The target is a gamma-glutamylcyclotransferase AIG2-like domain-containing protein from Bacteroidota, and this sequence may be just one domain of it.

Target sequence: MKDLQSMPALIIYGSLAPGESNHSVMDSIKGEWQKAIIKGKLEEGGWGSSLGYHGFILMPKDQAETINCYVLFSDDLTANWDYLDEFEGDGYTRIQTEYELENGEKGTGFIYALKQ

The site includes the loop at Tyr13 to Leu16, the stretch from Ser21 to Val25, strand residues between Trp47 and Gly55, and a largely acidic run from Glu86 to Asp90, plus Tyr92 and Tyr112. The binder is a 67-residue minibinder that meets it with the start of its second helix, the preceding loop, its third helix and its tail.

Starting binder: MSLAEFVRAAVEFGRNNPVGGRFIEILDEYFHEALEEERPYMSEEEYEELKELIEEALAELARMFIP

Computed backbone of the complex, before any changes:
């Protein structure tokens, strides 16, 4: 059994998740999906006033909310970061944050956060 | 096909197909450029109505897309 914590990880909190509208975008990226939580805030905002993107923002611990998400563990992510960055567009930036799996295990993964 | 019809078709496409931020950015640029190209051929009222339609369509697409 492959150790998931040693694999590249992408935190997905919206339309790319299993059962969501954009999930098929992930069909070419093989991996293991696990339910998780992250700490932060989901906010409407972004670059420019004409587009109202929604997305994750880092928050100080005393202001952070618990957000349900998935983590995709996949060795295919390394070859696909450019593809994913292009899909998400310039309103998001790929950063790292801590996740906690349902079994309580914690790790660090990449997440597309609103560009400030 | 009019610009208004194309704007409505793009929203319908986004309701039925995967859409991400890059695609929305491309539509934003295209629709606003097309609007300005058509401006000399429309009244001020027609221009504002079409501009609002474009902005509402892009906002709807953006709301459907969360990473």
């Amino acid at each position: 059994m492959k150790d998931l914590q040693s694999m590249p990880a992408l935190i997905i909190y919206g339309s790319l998740a299993p059962g969501e509208s954009n999930h098929s975008v992930m069909d070419s990226i093989k991996g293991e999906w696990q339910k998780a939580i992250i700490k932060g805030k989901l906010e409407e905002g972004g670059w420019g006033s004409s587009l109202g993107y929604h997305g994750f923002i880092l928050m100080p611990k005393d202001q952070a909310e618990t957000i349900n998400c998935y983590v995709l563990f996949s060795d295919d992510l390394t070859a696909n970061w450019d593809y994913l960055d292009e899909f998400e567009g310039d309103g998001y930036t790929r950063i790292q944050t801590e996740y906690e799996l349902e079994n309580g295990e914690k790790g660090t993964g990449f997440i597309y956060a609103l560009k400030q | 096909m009019s610009l208004a019809e194309f704007v409505r078709a793009a929203v319908e496409f986004g309701r039925n197909n995967p859409v991400g931020g890059r695609f929305i950015e491309i539509l934003d640029e295209y629709f606003h450029e097309a609007l300005e190209e058509e401006r000399p051929y429309m009244s001020e009222e027609e221009y504002e109505e079409l501009k609002e339609l474009i902005e509402e369509a892009l906002a709807e697409l953006a709301r459907m897309f969360i990473p």

All structures and changes in binding here come from computation, and none has been checked by experiment. Each mutant is compared with the parent, meaning the best design so far.

## Mutant 1: A62S

The binder's Ala62, in helix 3, rests against the target's Tyr53. With serine there, predicted binding is essentially unchanged, so the parent stays. Ser62 only grazes target Leu51, Gly52 and His54, and its hydroxyl finds no hydrogen-bond partner across the interface.

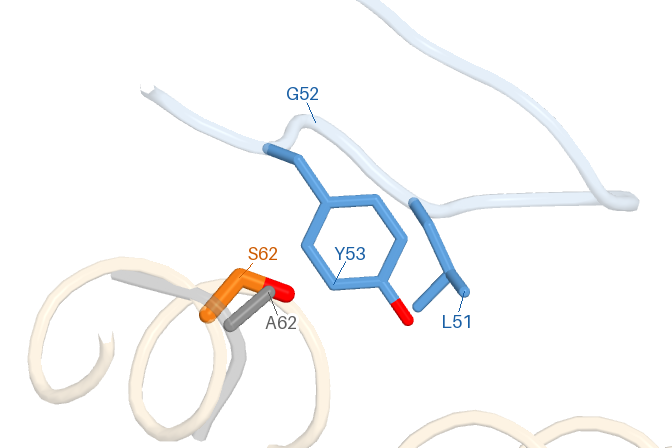
A62S beside target Leu51, Gly52 and Tyr53, with the old side chain gray, the new one orange and target residues blue. These views use one predicted model apiece and draw its polar contacts as dashes; the text counts only contacts that most of the models share.

## Mutant 2: A62H

This swap replaces the same alanine, next to target Tyr53, with histidine. The mutant is predicted to bind more tightly and becomes the parent. His62 keeps the Tyr53 contact and also lies against target Leu51 and Gly52. The ring probably covers strand surface that alanine and serine are too short to fill.

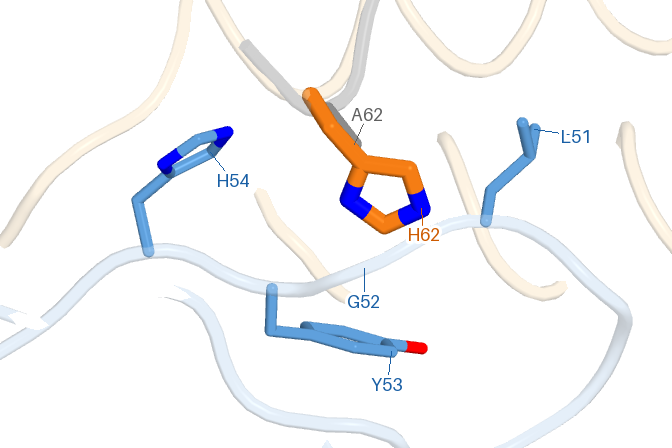
A62H with target Leu51, Gly52, Tyr53 and His54.

## Mutant 3: I66S

In the binder's tail, Ile66 touches target Tyr13, Gly14 and His54, while its backbone hydrogen-bonds to Ser15. The modelled interaction holds level, and the parent is kept. Serine gives up the packing but retains the backbone bonds and adds a side-chain bond to the backbone of target Ser15, which may offset the loss.

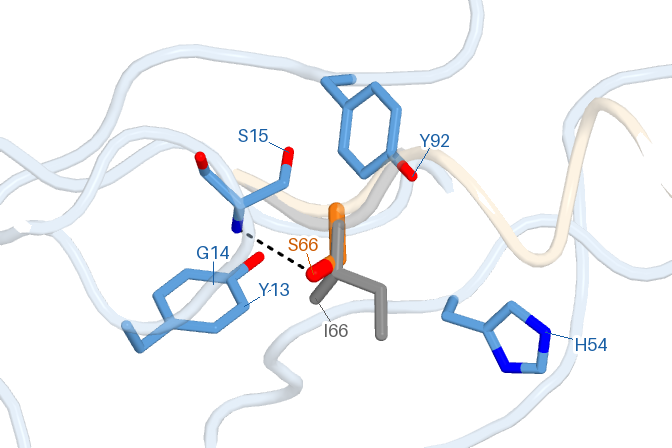
I66S among target Tyr13, Gly14, Ser15 and His54.

## Mutant 4: L58Y

Leu58, on binder helix 3, sits against target Leu51. The predicted effect of tyrosine is negative, so leucine stays. Tyr58 makes no lasting target contact. Binder Met64 gains a backbone hydrogen bond to target Ser21, but binder Phe65 loses its packing with Phe87 and Glu88. The ring may fit poorly where two leucines met, shifting the helix end.

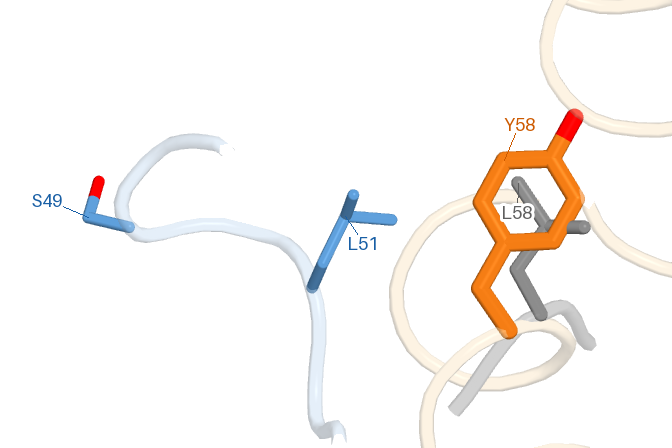
L58Y near target Ser49 and Leu51.

## Mutant 5: E25H

The binder's Glu25, in helix 2, touches target Trp47, Gly89 and Asp90 and hydrogen-bonds to the backbone of Asp90 and Gly91, despite sharing Asp90's negative charge. The modelled interaction gets weaker, and the swap is dropped. His25 merely brushes target Tyr53, and binder Arg22 loses its Gly89 contact and Asp90 salt bridge. A carboxylate accepts bonds from backbone amides well, which apparently outweighs the nearby repulsion.

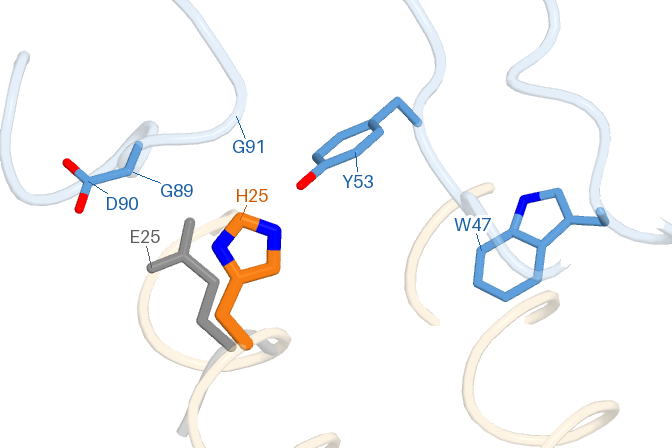
E25H with target Trp47, Tyr53, Gly89, Asp90 and Gly91.

## Mutant 6: G20M

Gly20, in the binder loop before helix 2, makes only faint contact with target Phe87. Methionine here is predicted to bind much more weakly and is not kept. The mutant cannot be placed reliably, so its contacts are unknown. Plausibly the turn needs glycine's flexibility or has no room for a side chain.

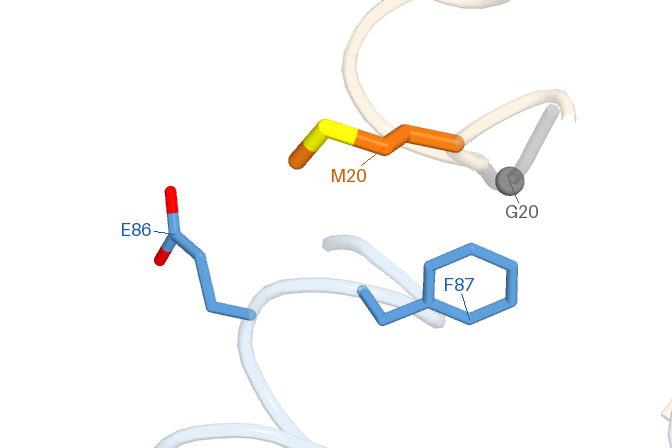
G20M next to target Glu86 and Phe87.

## Mutant 7: R22A

Arg22, in binder helix 2, forms salt bridges with target Glu86 and Asp90, lies against Glu86 and Gly89, and bonds backbone to backbone with Phe87. The predicted effect is negative, and arginine stays. Ala22 preserves only the backbone bond, suggesting that the long, positively charged side chain earns its place on this acidic patch.

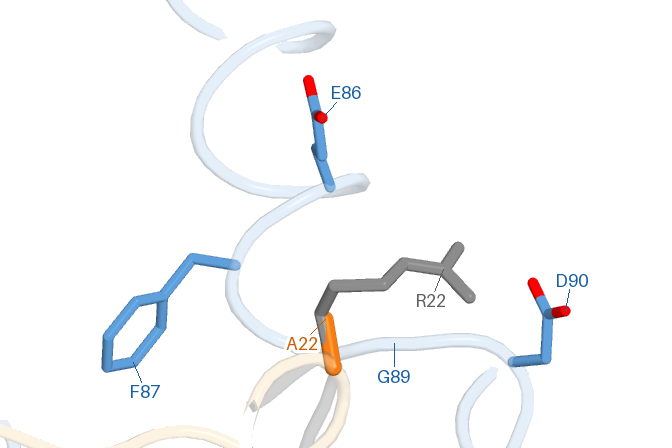
R22A facing target Glu86, Phe87, Gly89 and Asp90.

## Mutant 8: E55R

Glu55, on binder helix 3, hardly reaches target Leu51. Reversing its charge makes no real difference to predicted binding, so the parent stands. Arg55 has no consistent target contact, and binder Pro18 comes away from target Val25. Charge seems to count for little at this edge of the interface.

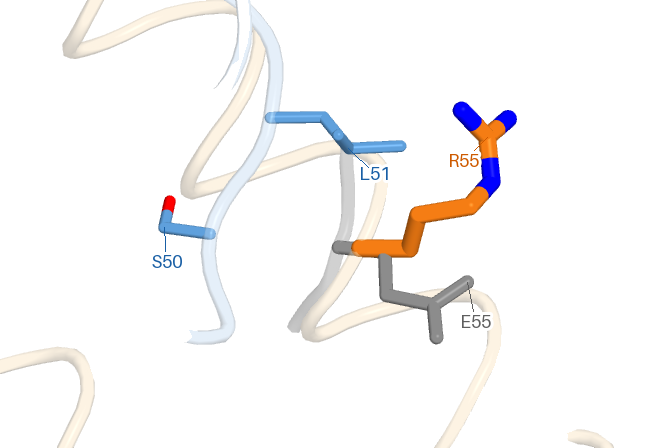
E55R near target Ser50 and Leu51.

## Mutant 9: P67D

The binder ends in Pro67, which nestles against target Tyr13, Glu88, Tyr92 and Tyr112 and makes backbone hydrogen bonds with Tyr13 and Gly14. With aspartate, the modelled interaction gets far weaker, and the swap is discarded. No trustworthy pose emerges. A likely cause is that a rigid, nonpolar ring suited to the tyrosines gives way to a negative charge beside Glu88.

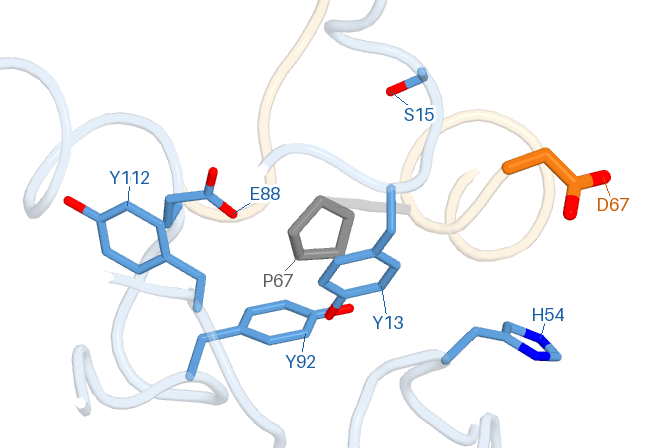
P67D laid onto the parent's pose, with target Tyr13, Glu88, Tyr92 and Tyr112.

## Mutant 10: E55Q

This swap neutralizes binder Glu55, which just skims target Leu51. The predicted effect is negligible, and the parent carries on. Like arginine, glutamine forms no stable contact with the target, again suggesting that charge matters little here.

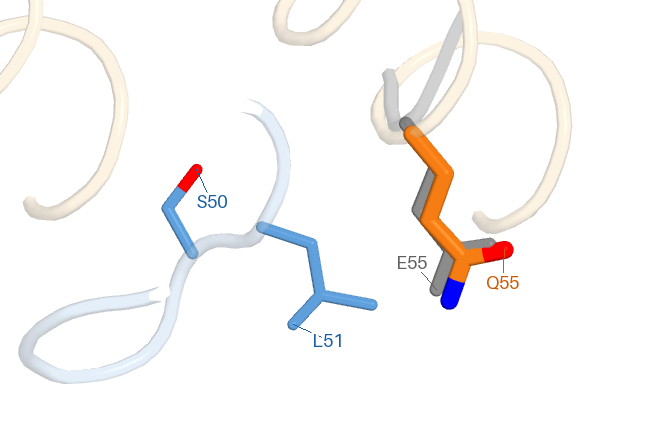
E55Q near target Ser50 and Leu51.

## Mutant 11: L58N

Binder Leu58, the partner of target Leu51, now becomes asparagine. This mutant is predicted to bind more weakly and is set aside. Asn58 still touches Leu51, but a polar amide is probably a poor match for that greasy side chain. Together with the tyrosine result, this suggests that both shape and hydrophobicity matter.

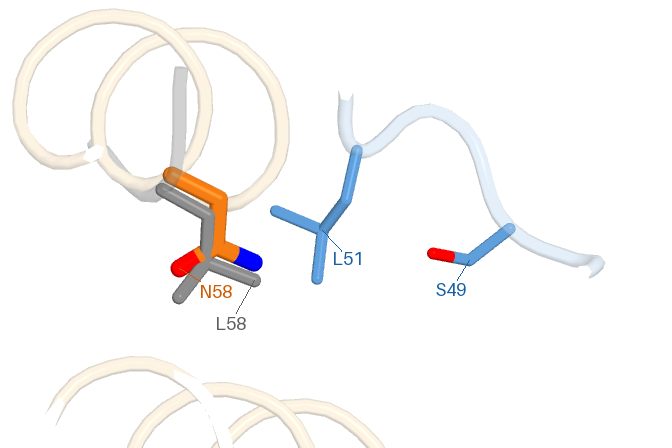
L58N beside target Ser49 and Leu51.

## Mutant 12: P67L

Leucine replaces the binder's terminal proline, which sits among target Tyr13, Glu88, Tyr92 and Tyr112. The predicted effect is strongly negative, so proline stays. Leu67 only brushes target Gly14 and Ser15. Elsewhere, binder Gly21 loses its backbone bond to Glu88, Arg22 its contact with Gly89, and Ile66 its contact with Tyr13. Being nonpolar is apparently not enough without proline's compact shape.

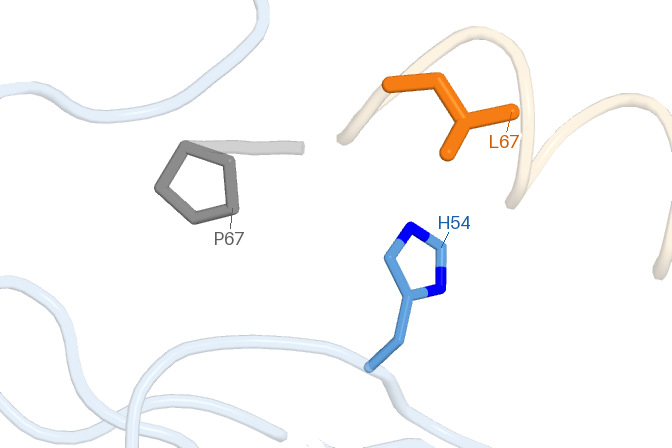
P67L near target His54, with the old binder laid onto the new pose.

## Mutant 13: F65H

Phe65, in the binder's tail, leans on target Phe87, Glu88 and Tyr92. The modelled interaction gets stronger with histidine, and this mutant takes over as parent, carrying A62H too. His65 instead lies against target Asn22 and hydrogen-bonds to it. Backbone bonds from binder Gly21 to Glu88 and from Pro67 to Tyr13 disappear. A ring that can both pack and hydrogen-bond to asparagine seems to more than repay those losses.

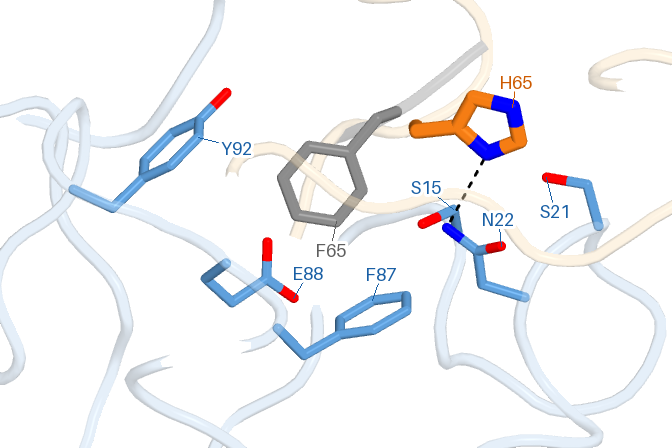
F65H with target Asn22, Phe87, Glu88 and Tyr92.

## Mutant 14: P67D

Aspartate is tried again, now alongside His65. In this parent, binder Pro67 still contacts target Tyr13, Glu88, Tyr92 and Tyr112, with a backbone bond to Gly14. The mutant is predicted to bind far more weakly and is dropped. Its placement is again too uncertain to interpret, and His65 does not appear to relieve the need for proline.

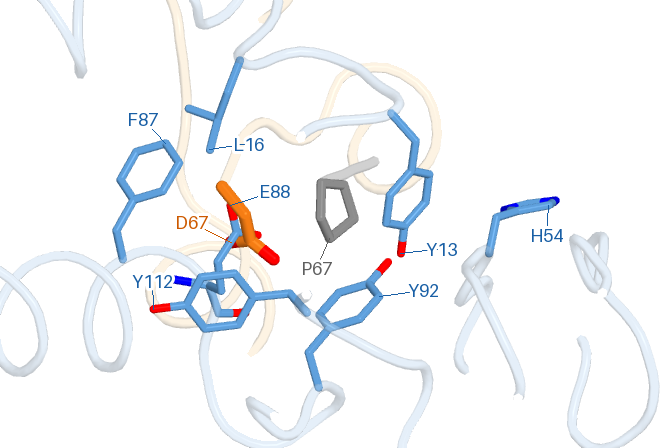
P67D laid onto the parent's pose, among target Tyr13, Glu88, Tyr92 and Tyr112.

## Mutant 15: G20S

Serine adds a small side chain to binder Gly20, which scarcely touches target Phe87. The modelled interaction weakens, so glycine stays. Ser20 does pack against Phe87, and new hydrogen bonds link binder Met64 to target Ser15 and Asn22, and His65 to Glu88. However, binder Arg22 loses its Glu86 packing, Phe87 backbone bond and Asp90 salt bridge. Even a small side chain may push the start of helix 2 out of position.

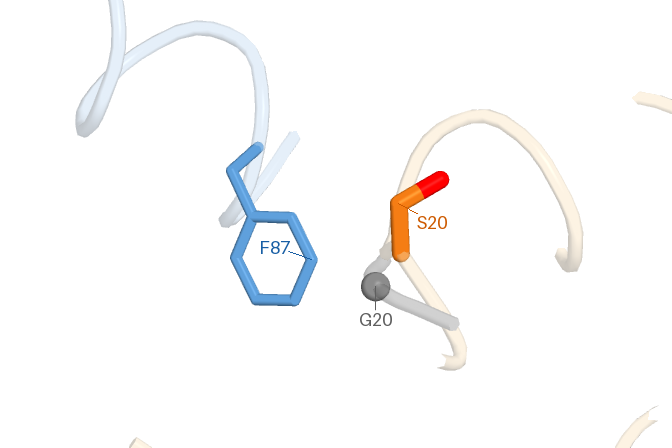
G20S beside target Phe87.

## Mutant 16: G20H

The same binder glycine, at the fringe of target Phe87, becomes histidine. Here the predicted effect is large and negative, and the parent is retained. His20 contacts target Glu86 and Phe87, binder His65 picks up Glu88, and Pro67 regains its bond to Tyr13. But binder Arg22 loses its packing and salt bridge with Glu86 and its bond to Phe87. As with serine, the added contacts seem to come at Arg22's expense.

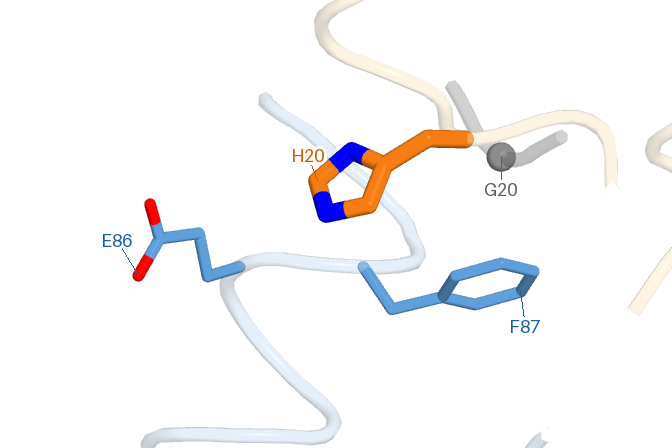
G20H beside target Glu86 and Phe87.

## Mutant 17: D28H

Asp28, further along binder helix 2, lightly touches target Ser50. Predicted binding stays about the same with histidine, and the swap is not carried forward. His28 rests on target Leu51, but this contact is perhaps too peripheral to matter.

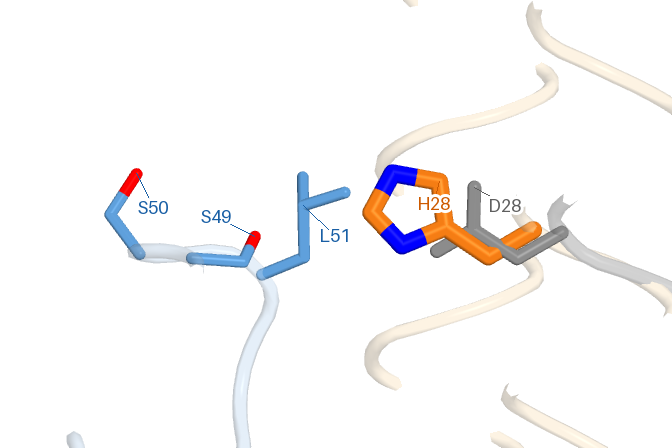
D28H with target Ser49, Ser50 and Leu51.

## Mutant 18: P67Y

This swap puts an aromatic ring in place of binder Pro67, amid target Tyr13, Glu88, Tyr92 and Tyr112. The modelled interaction becomes much weaker, and proline remains. Tyr67 contacts target Tyr13 and His54, while binder Arg63 and Ile66 both lose His54, and Ile66 also loses Tyr13. The ring is probably too large for proline's niche and displaces its neighbours.

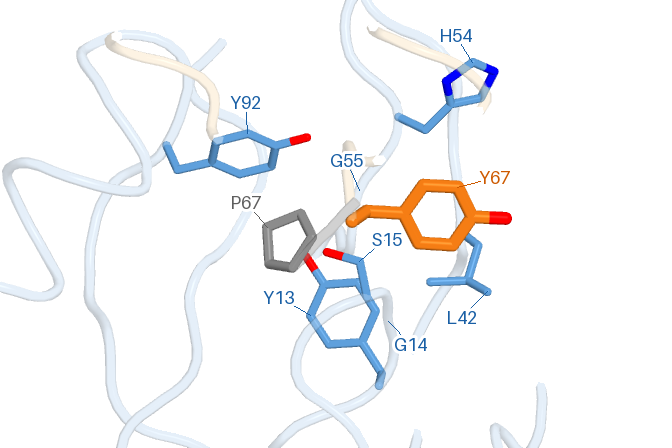
P67Y with target Tyr13, Gly14, His54 and Tyr92.

## Mutant 19: E55T

In the current parent, binder Glu55 has no persistent contact with the target. The threonine mutant is predicted to bind more tightly and becomes the parent. Thr55 makes no persistent contact either, so the interface does not explain the gain.

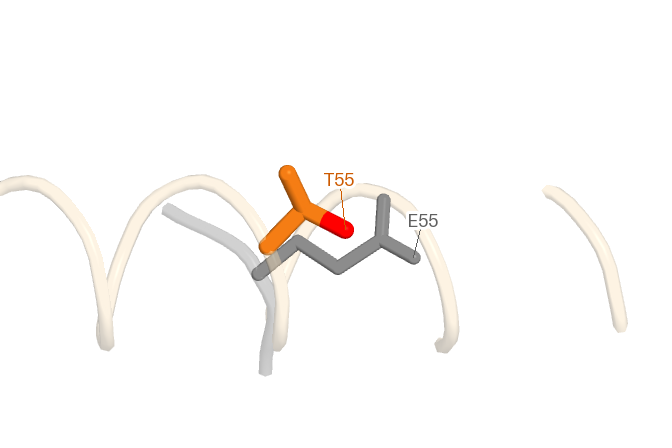
E55T, with no target residue close enough to be drawn.

## The resulting design

The best design overall carries A62H, F65H and E55T. It is predicted to bind much more tightly than the starting binder, and its interface is modelled with confidence.

Final binder: MSLAEFVRAAVEFGRNNPVGGRFIEILDEYFHEALEEERPYMSEEEYEELKELITEALAELHRMHIP

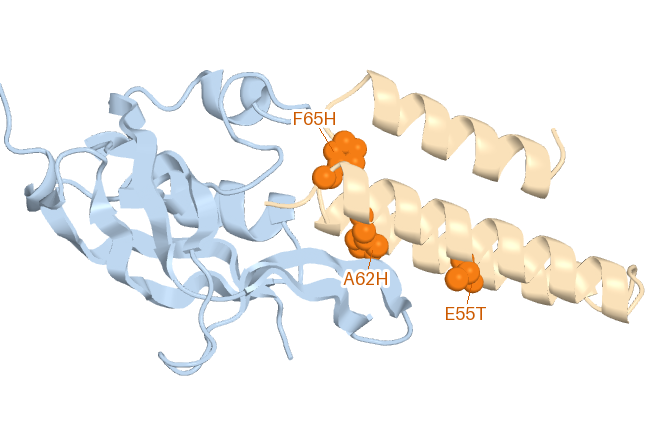
The final complex, with the target pale blue, the binder pale orange and side chains that differ from the start as orange spheres.

## What the predictions favor

At the target's acidic patch, the predictions favor binder Arg22 for salt bridges to Glu86 and Asp90, and Glu25 for hydrogen bonds to the backbone of Asp90 and Gly91. Position 20 does best as glycine, with serine disfavored and bulkier residues more so.

In the tail, they favor proline at binder position 67, against the target's Tyr13, Tyr92 and Tyr112. Position 66 supplies backbone bonds to target Ser15 and accepts isoleucine or serine, while position 65 prefers a histidine that reaches target Asn22.

Along the target's Leu51 to Tyr53 strand, the favored binder residues are leucine at 58 and histidine at 62. Position 28 tolerates histidine, and threonine is preferred at 55 for reasons the contacts leave open.

The largest predicted losses come from replacing binder Pro67 or adding bulk at Gly20. Also avoid stripping Arg22 or Glu25 of their charged side chains, or trading Leu58 for a polar or bulky residue.